Engineer: What is the target, and where does the antibody sit on it?

Analyst: It is Phi92_gp183, and the site consists mostly of loops, plus a short hydrophobic stretch of strand.

Engineer: Here is the target sequence: MRKVNVEVLEKFKNTRDCTIGKVYEAILLEDGDIVPAPYHAFNGQVSKVEGGLAICFIDDVGDAVAFPIINKEDKLKITELN

And the starting antibody Fv: VH: EVQLQQSGPELEKPGASVKISCMASGYTFTKYIMNWVKQSNGKSLEWIGNIYPGDGDTRYNQKFKDKATLTVDKSSSTAYMQLKSLTSEDSAVYYCARGGSERSGYSGMGYWGQGTSVTVSS VL: DIVMTQSPATLSVTPGDRVSLSCRASQSILFLLHWYQQKSHESPRLLIKYASQSVIPSRFSGSGSGSDFTLSINSVEPEDVGVYYCQNDNEDPLTFGSGTKLEIK

Co-folded model of the target and the binder:
């Protein structure tokens, strides 16, 4: 998993509470990664990323969001942090 | 306690319109998304859309965008769904269902109305 | 649209059996999946949210992530008769599977 910046270029369900053009500090998850707290909200159950990349961050209302980026790549701008 | 009370059964002719109400109590109405779900033949569940009562923001399943209109009345804590140009394919039970967390739809539909039966005669 | 495929369509069991219901998404939805139970003449009831989080401690448990999900009933009881639906919560439109009907032999 890697720390990244994400900018929302076009809104969709997972980014309902985001602002277009705003940059969010996020974690990019790769296939096989364990979804970290607080984005895995739940009772000691482990959620493992399967079937590609996922991204997680905190939205404008303070909610933790996590979702796969498949079919959403042109709605997000992801920039790796060095 | 959270309660969603829907309006009673509707029997209509083809081409008519109906407006179904969902009166909410036991929580802050403006802070939770309200979903609407269609159930056909007692089995198939289809999401129609939702509305955030705080600002009136709506999302629709494209299948229903020309059929359903979602609104709220904040003063009465009531959500509405209007179905227009009714056909026999609109005969179903319609549910309102509240999301499980403030504004976000992530936590599932934790609270459901009792359902409103709509029957469109042929 | 994300297609949710449930199997089997009907499951006939004996009380006390451990059973598993399958739900497959047409693309990865991470853990953004919920399970509902609907008994005859009732509204749906949320059982499991986020693939694995039980709403009430019970004989029901959920597992899976990505596109392949399972609802398990540890020891089936007669009051478990009903239809079980999985639901995509990753993207609009929110979509449901066609359901698995659970019956007692």
């Amino acid at each position: 998993m890697r720390k990244v910046n994400v900018e929302v270029l076009e809104k969709f369900k997972n980014t309902r509470d985001c602002t277009i053009g705003k940059v969010y500090e996020a974690i990019l998850l790769e296939d096989g990664d364990i979804v970290p707290a607080p984005y895995h909200a739940f009772n000691g159950q482990v959620s493992k990323v399967e079937g590609g990349l996922a991204i997680c961050f905190i939205d404008d209302v303070g909610d933790a969001v996590a979702f796969p980026i498949i079919n959403k790549e042109d709605k997000l701008k992801i920039t790796e942090l060095n | 306690e959270v309660q969603l009370q829907q309006s009673g059964p509707e029997l209509e002719k083809p081409g008519a319109s109906v407006k179904i109400s969902c009166m909410a109590s036991g929580y802050t109405f403006t802070k939770y998304i309200m979903n609407w779900v269609k159930q056909s033949n007692g089995k198939s569940l289809e999401w129609i859309g939702n509305i955030y009562p705080g600002d009136g923001d709506t999302r629709y399943n494209q299948k229903f965008k020309d059929k359903a209109t979602l609104t709220v009345d904040k003063s009465s804590s009531t959500a509405y769904m209007q179905l227009k140009s009714l056909t026999s394919e609109d005969s179903a039970v319609y549910y309102c269902a509240r999301g499980g967390s403030e504004r976000s739809g992530y936590s599932g539909m934790g609270y459901w109305g009792q359902g409103t039966s709509v029957t469109v005669s042929s | 649209d994300i297609v949710m495929t449930q199997s089997p369509a009907t499951l006939s069991v004996t009380p006390g059996d451990r059973v598993s219901l399958s739900c497959r998404a047409s693309q990865s939805i991470l853990f953004l999946l919920h399970w509902y139970q609907q008994k005859s003449h009732e509204s749906p009831r949320l059982l499991i949210k986020y693939a694995s989080q039980s709403v009430i401690p019970s004989r029901f448990s959920g597992s899976g992530s990505g596109s392949d999900f399972t609802l398990s009933i540890n020891s089936v009881e007669p009051e478990d008769v009903g239809v079980y639906y999985c639901q995509n919560d990753n993207e609009d439109p929110l979509t449901f599977g066609s359901g698995t009907k659970l019956e007692i032999k």

Analyst: Numbering is sequential along each chain. All structures and binding outcomes here are computed, and none has been measured.

Engineer: What does light-chain Tyr50Lys do in CDR-L2?

Analyst: Predicted affinity increases, making this the working design. Packing shifts from target Phe42 to Ala41, while light-chain Leu32 loosens against target Phe67. These contacts do not clearly explain the gain.

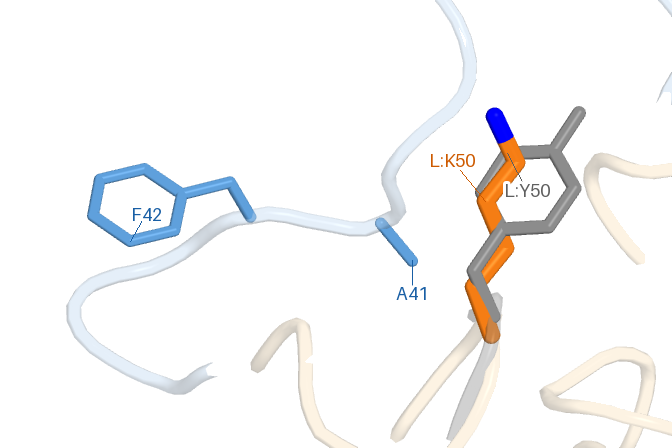
Light-chain Tyr50Lys beside target Ala41 and Phe42, with the old side chain gray, the new one orange and target residues blue. Here and below, any dashes link polar atoms that lie close in one sampled model; the text goes by what most predictions agree on, which may be fewer bonds.

Engineer: And heavy-chain Tyr106Trp with light-chain Leu30Ala/Lys50Arg?

Analyst: The modelled interaction gets much weaker, with no reliable placement of the antibody. Beforehand, heavy-chain Tyr106 hydrogen-bonds to target Asn14, and light-chain Leu30 rests against target Val49, Ala54, Ala66, Phe67 and Pro68. Alanine may leave that hydrophobic patch underfilled, but the three effects cannot be separated.

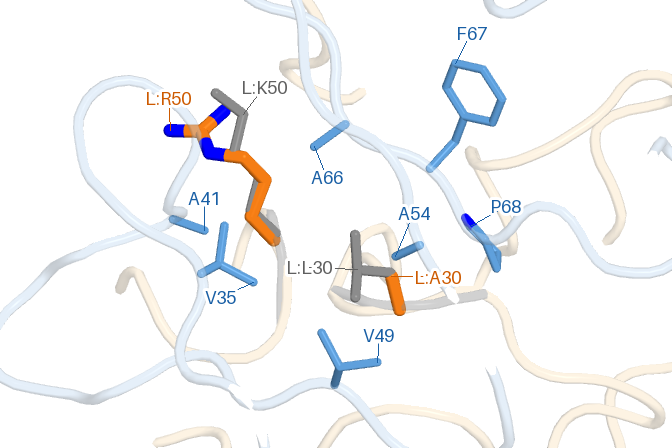
Light-chain Leu30Ala/Lys50Arg overlaid on the earlier pose, near target Ala41, Phe67 and Pro68.

Engineer: What about heavy-chain Ser104Asn in CDR-H3?

Analyst: Predicted affinity is essentially unchanged, so serine stays. A backbone hydrogen bond to target Lys13 gives way to glancing contacts, suggesting that bond contributes little.

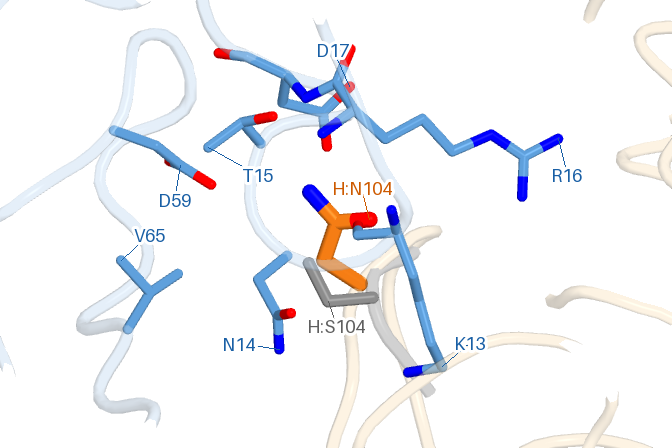
Heavy-chain Ser104Asn near target Lys13, Asn14, Arg16 and Asp17.

Engineer: Light-chain Asp92Ser, in CDR-L3?

Analyst: Predicted affinity decreases. Aspartate lies against target Lys13, which serine only grazes. Losing both packing and negative charge beside a lysine probably accounts for it.

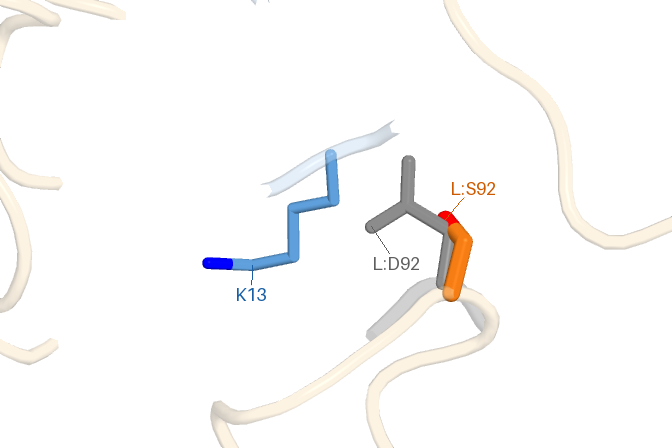
Light-chain Asp92Ser beside target Lys13.

Engineer: How does light-chain Asp89Arg fare?

Analyst: Predicted affinity decreases sharply, and the complex becomes uncertain. Aspartate makes a salt bridge and a backbone hydrogen bond with target Lys13. Arginine reverses the charge, likely turning attraction into repulsion.

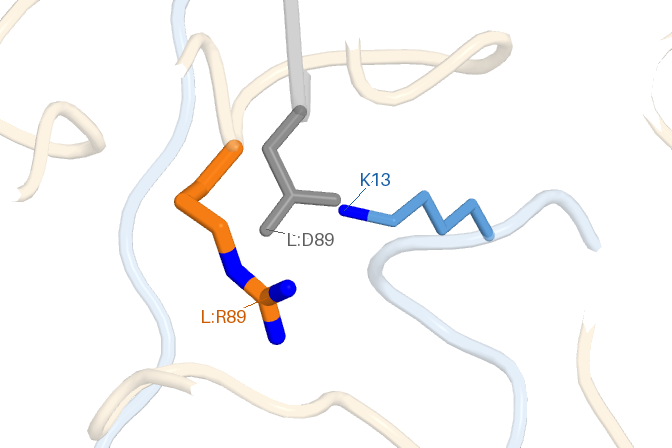
Light-chain Asp89Arg with target Lys13.

Engineer: Take heavy-chain Ser104Tyr with light-chain Asn90Gln/Glu91Asp.

Analyst: The modelled interaction gets weaker. Tyrosine loses serine's backbone bond to target Lys13, and heavy-chain Arg103 loses one to target Arg16. Glutamine adds a hydrogen bond to target Asn14 and packing against Phe67, while aspartate retains the salt bridge to target Lys72. Added contacts evidently guarantee nothing, though no single replacement can be blamed here.

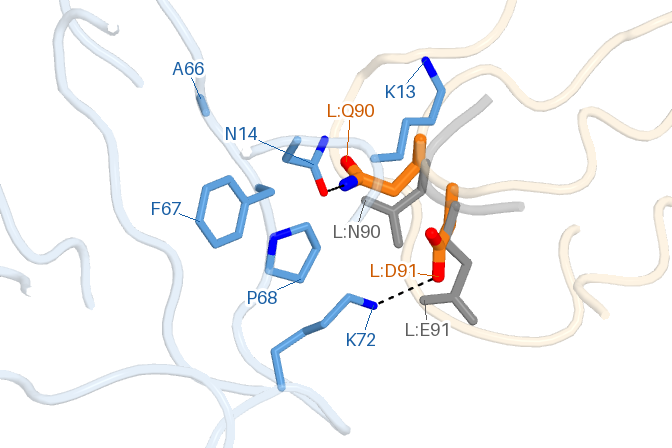
Light-chain Asn90Gln/Glu91Asp near target Asn14, Phe67, Pro68 and Lys72.

Engineer: What happens with heavy-chain Gly105Pro and light-chain Leu32Ile/Ser54Gly?

Analyst: There is a large decrease in predicted affinity, and no dependable binding geometry. The original residues touch the target lightly at most. Proline may restrict CDR-H3, or the other replacements may disturb their loops; the contacts cannot tell us.

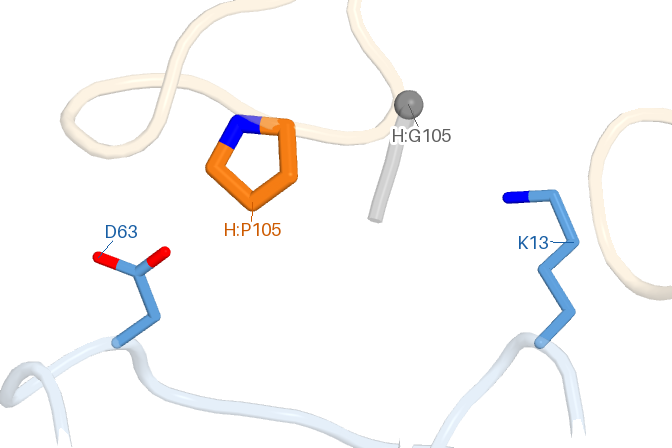
Heavy-chain Gly105Pro superimposed on the earlier pose, near target Lys13 and Asp63.

Engineer: And light-chain Phe31Leu in CDR-L1?

Analyst: This variant has a weaker modelled interaction. Phenylalanine contacts target Val35, His40, Ala41, Ser47 and Ala66, whereas leucine meets Phe42, Gln45 and Ser47. Heavy-chain contacts rearrange, and light-chain Ser28 loses its hydrogen bond to target Glu50. The broader aromatic ring probably seats the loop better.

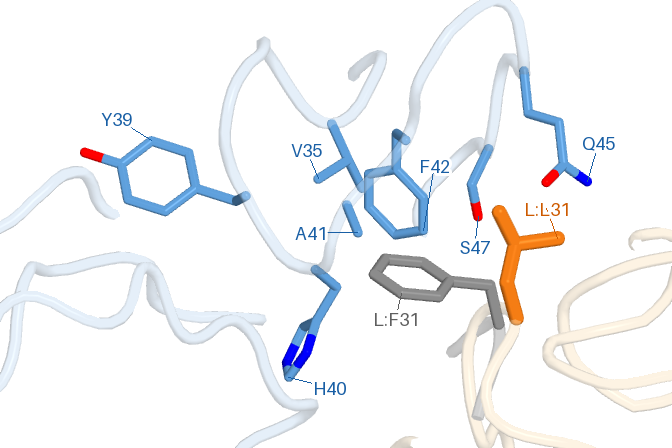
Light-chain Phe31Leu among target Val35, His40, Ala41, Phe42, Gln45 and Ser47.

Engineer: What about its neighbour, light-chain Leu30Arg?

Analyst: Predicted affinity drops steeply, leaving no trustworthy pose. Arginine would put a charge into the hydrophobic patch around target Phe67 and Pro68. Together with the alanine-containing variant, this suggests a need for nonpolar bulk.

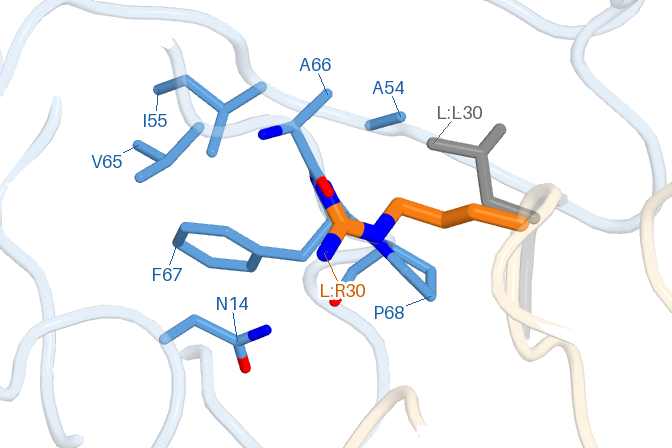
Light-chain Leu30Arg overlaid on the earlier pose, near target Ala54, Ala66, Phe67 and Pro68.

Engineer: Light-chain Leu32Tyr, in the same loop?

Analyst: The modelled interaction gets much stronger, and this becomes the working design. Leucine only brushes the target, but tyrosine packs against target Ala66 and hydrogen-bonds to its backbone, plausibly thanks to its longer reach and hydroxyl. Neighbouring residues give up some packing, while light-chain Asn90 gains a hydrogen bond to target Asn14.

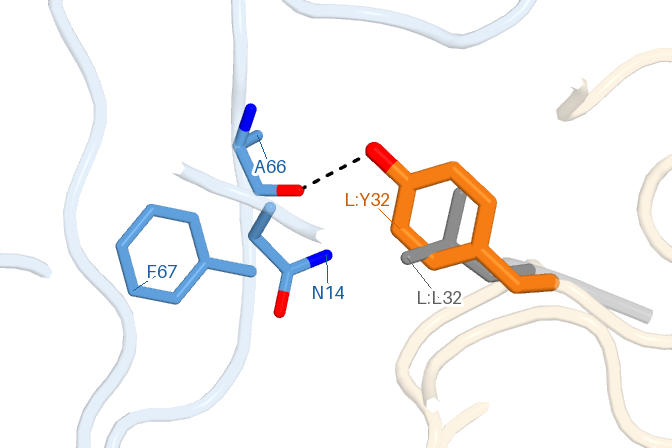
Light-chain Leu32Tyr beside target Asn14, Ala66 and Phe67.

Engineer: From there, what does light-chain Ile29Asn/Ser52Ile/Glu91Ala do?

Analyst: Predicted affinity decreases greatly. Alanine removes the salt bridge to target Lys72, and isoleucine at 52 trades a hydrogen bond to target Gln45 for packing against Phe42 and Gln45. Position 29 skims target Pro68 either way. The lost polar contacts may matter, but their individual costs are unresolved.

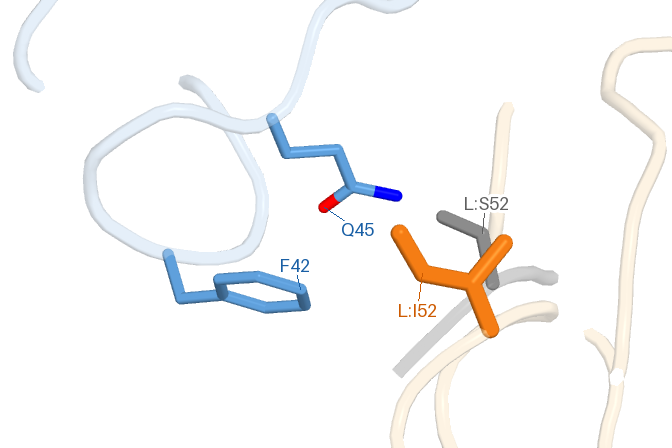
Light-chain Ser52Ile beside target Phe42 and Gln45.

Engineer: How about heavy-chain Ile33Leu/Tyr52Met with light-chain Lys50Tyr?

Analyst: Predicted affinity increases, and all three enter the working design. The restored tyrosine keeps lysine's contacts with target Ala41 and Gln45 and adds packing against Phe42. Both heavy-chain positions lose faint contact with target Arg16. Since lysine is favored in the starting design, tyrosine's value may depend on its surroundings, or the heavy-chain replacements may supply the gain.

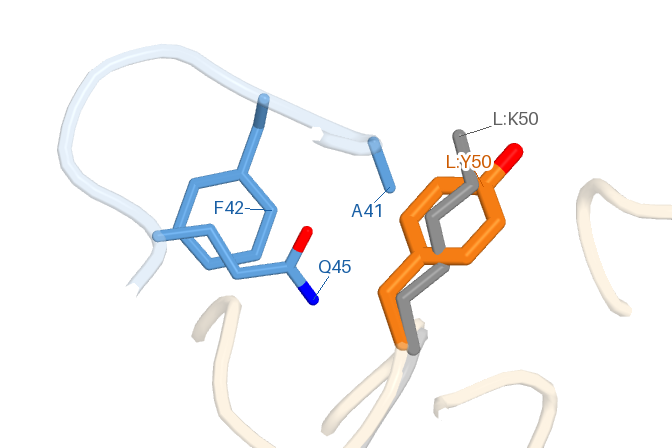
Light-chain Lys50Tyr with target Ala41, Phe42 and Gln45.

Engineer: And light-chain Leu94Glu in CDR-L3?

Analyst: The modelled interaction gets far weaker. Glutamate forms a salt bridge with target Lys13, which leucine scarcely reaches, but light-chain contacts with target Phe42, Gln45 and Ser47 are lost. The new pairing may shift the antibody at their expense.

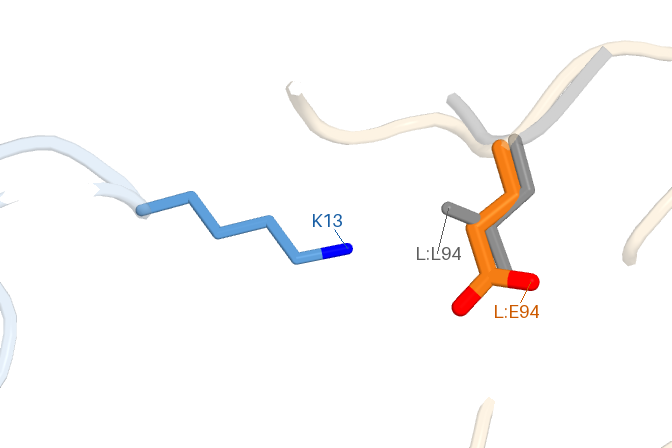
Light-chain Leu94Glu beside target Lys13.

Engineer: What does light-chain Glu91Asp do alone?

Analyst: It brings a large decrease in predicted affinity. The salt bridge to target Lys72 survives, yet light-chain Phe31 and Tyr50 lose contacts with target Gln45, and light-chain Ser65 loses its bond to target Ser47. Perhaps the shorter acid reaches lysine only by displacing the interface.

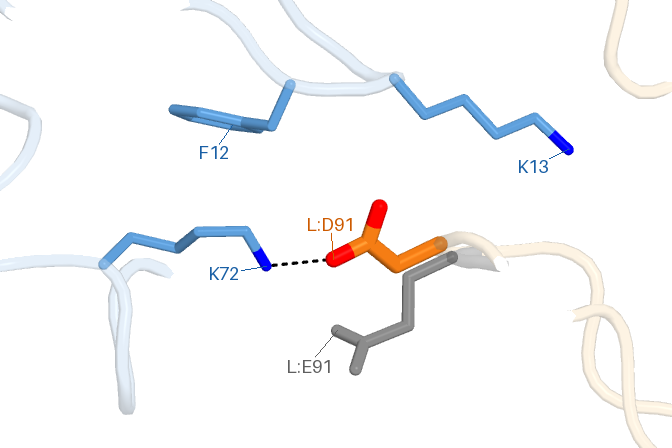
Light-chain Glu91Asp near target Phe12, Lys13 and Lys72.

Engineer: And heavy-chain Thr58Ile with light-chain Ser52Thr/Glu91Asp?

Analyst: The modelled interaction is again much weaker. Heavy-chain position 58 makes no stable target contact either way, and the new light-chain threonine hydrogen-bonds to target Gln45. The same contacts vanish as with Glu91Asp alone, making that replacement the likely cause.

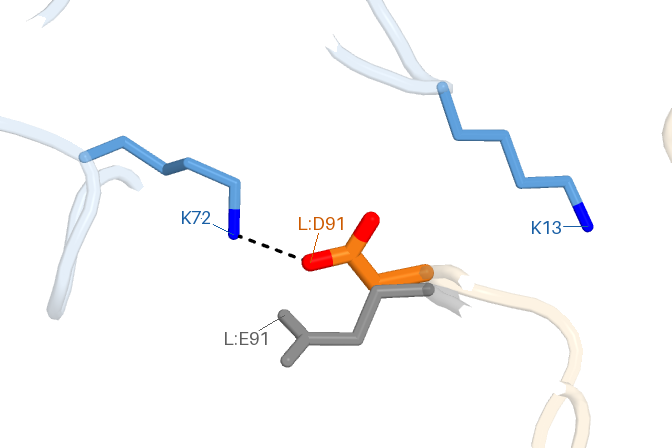
Light-chain Glu91Asp with target Lys13 and Lys72.

Engineer: Which design is best overall?

Analyst: The one carrying heavy-chain Ile33Leu/Tyr52Met and light-chain Leu32Tyr, with light-chain position 50 back at tyrosine. Its interface is confidently modelled, and its predicted affinity is far above the starting design's.

Its sequence is: VH: EVQLQQSGPELEKPGASVKISCMASGYTFTKYLMNWVKQSNGKSLEWIGNIMPGDGDTRYNQKFKDKATLTVDKSSSTAYMQLKSLTSEDSAVYYCARGGSERSGYSGMGYWGQGTSVTVSS VL: DIVMTQSPATLSVTPGDRVSLSCRASQSILFYLHWYQQKSHESPRLLIKYASQSVIPSRFSGSGSGSDFTLSINSVEPEDVGVYYCQNDNEDPLTFGSGTKLEIK

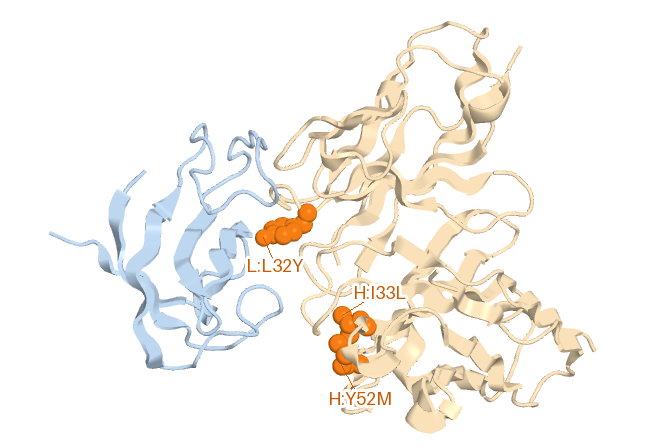
The final complex, with the target pale blue, the binder pale orange and side chains that differ from the start as orange spheres.

Engineer: So what does this target want from a binder?

Analyst: The predictions favor an interface carried mainly by the light chain. Its CDR-L1 does best with hydrophobic Leu30, aromatic Phe31 and Tyr32, which bonds to the backbone of target Ala66. Its CDR-L3 benefits from acids facing target lysines: Asp89 and Asp92 near Lys13, and the full length of Glu91 for Lys72. The choice at light-chain position 50 remains unsettled.

They disfavor positive charge at light-chain positions 30 and 89, smaller side chains at 31 and 91, and glutamate at 94, where a new salt bridge comes with lost contacts around target Phe42, Gln45 and Ser47.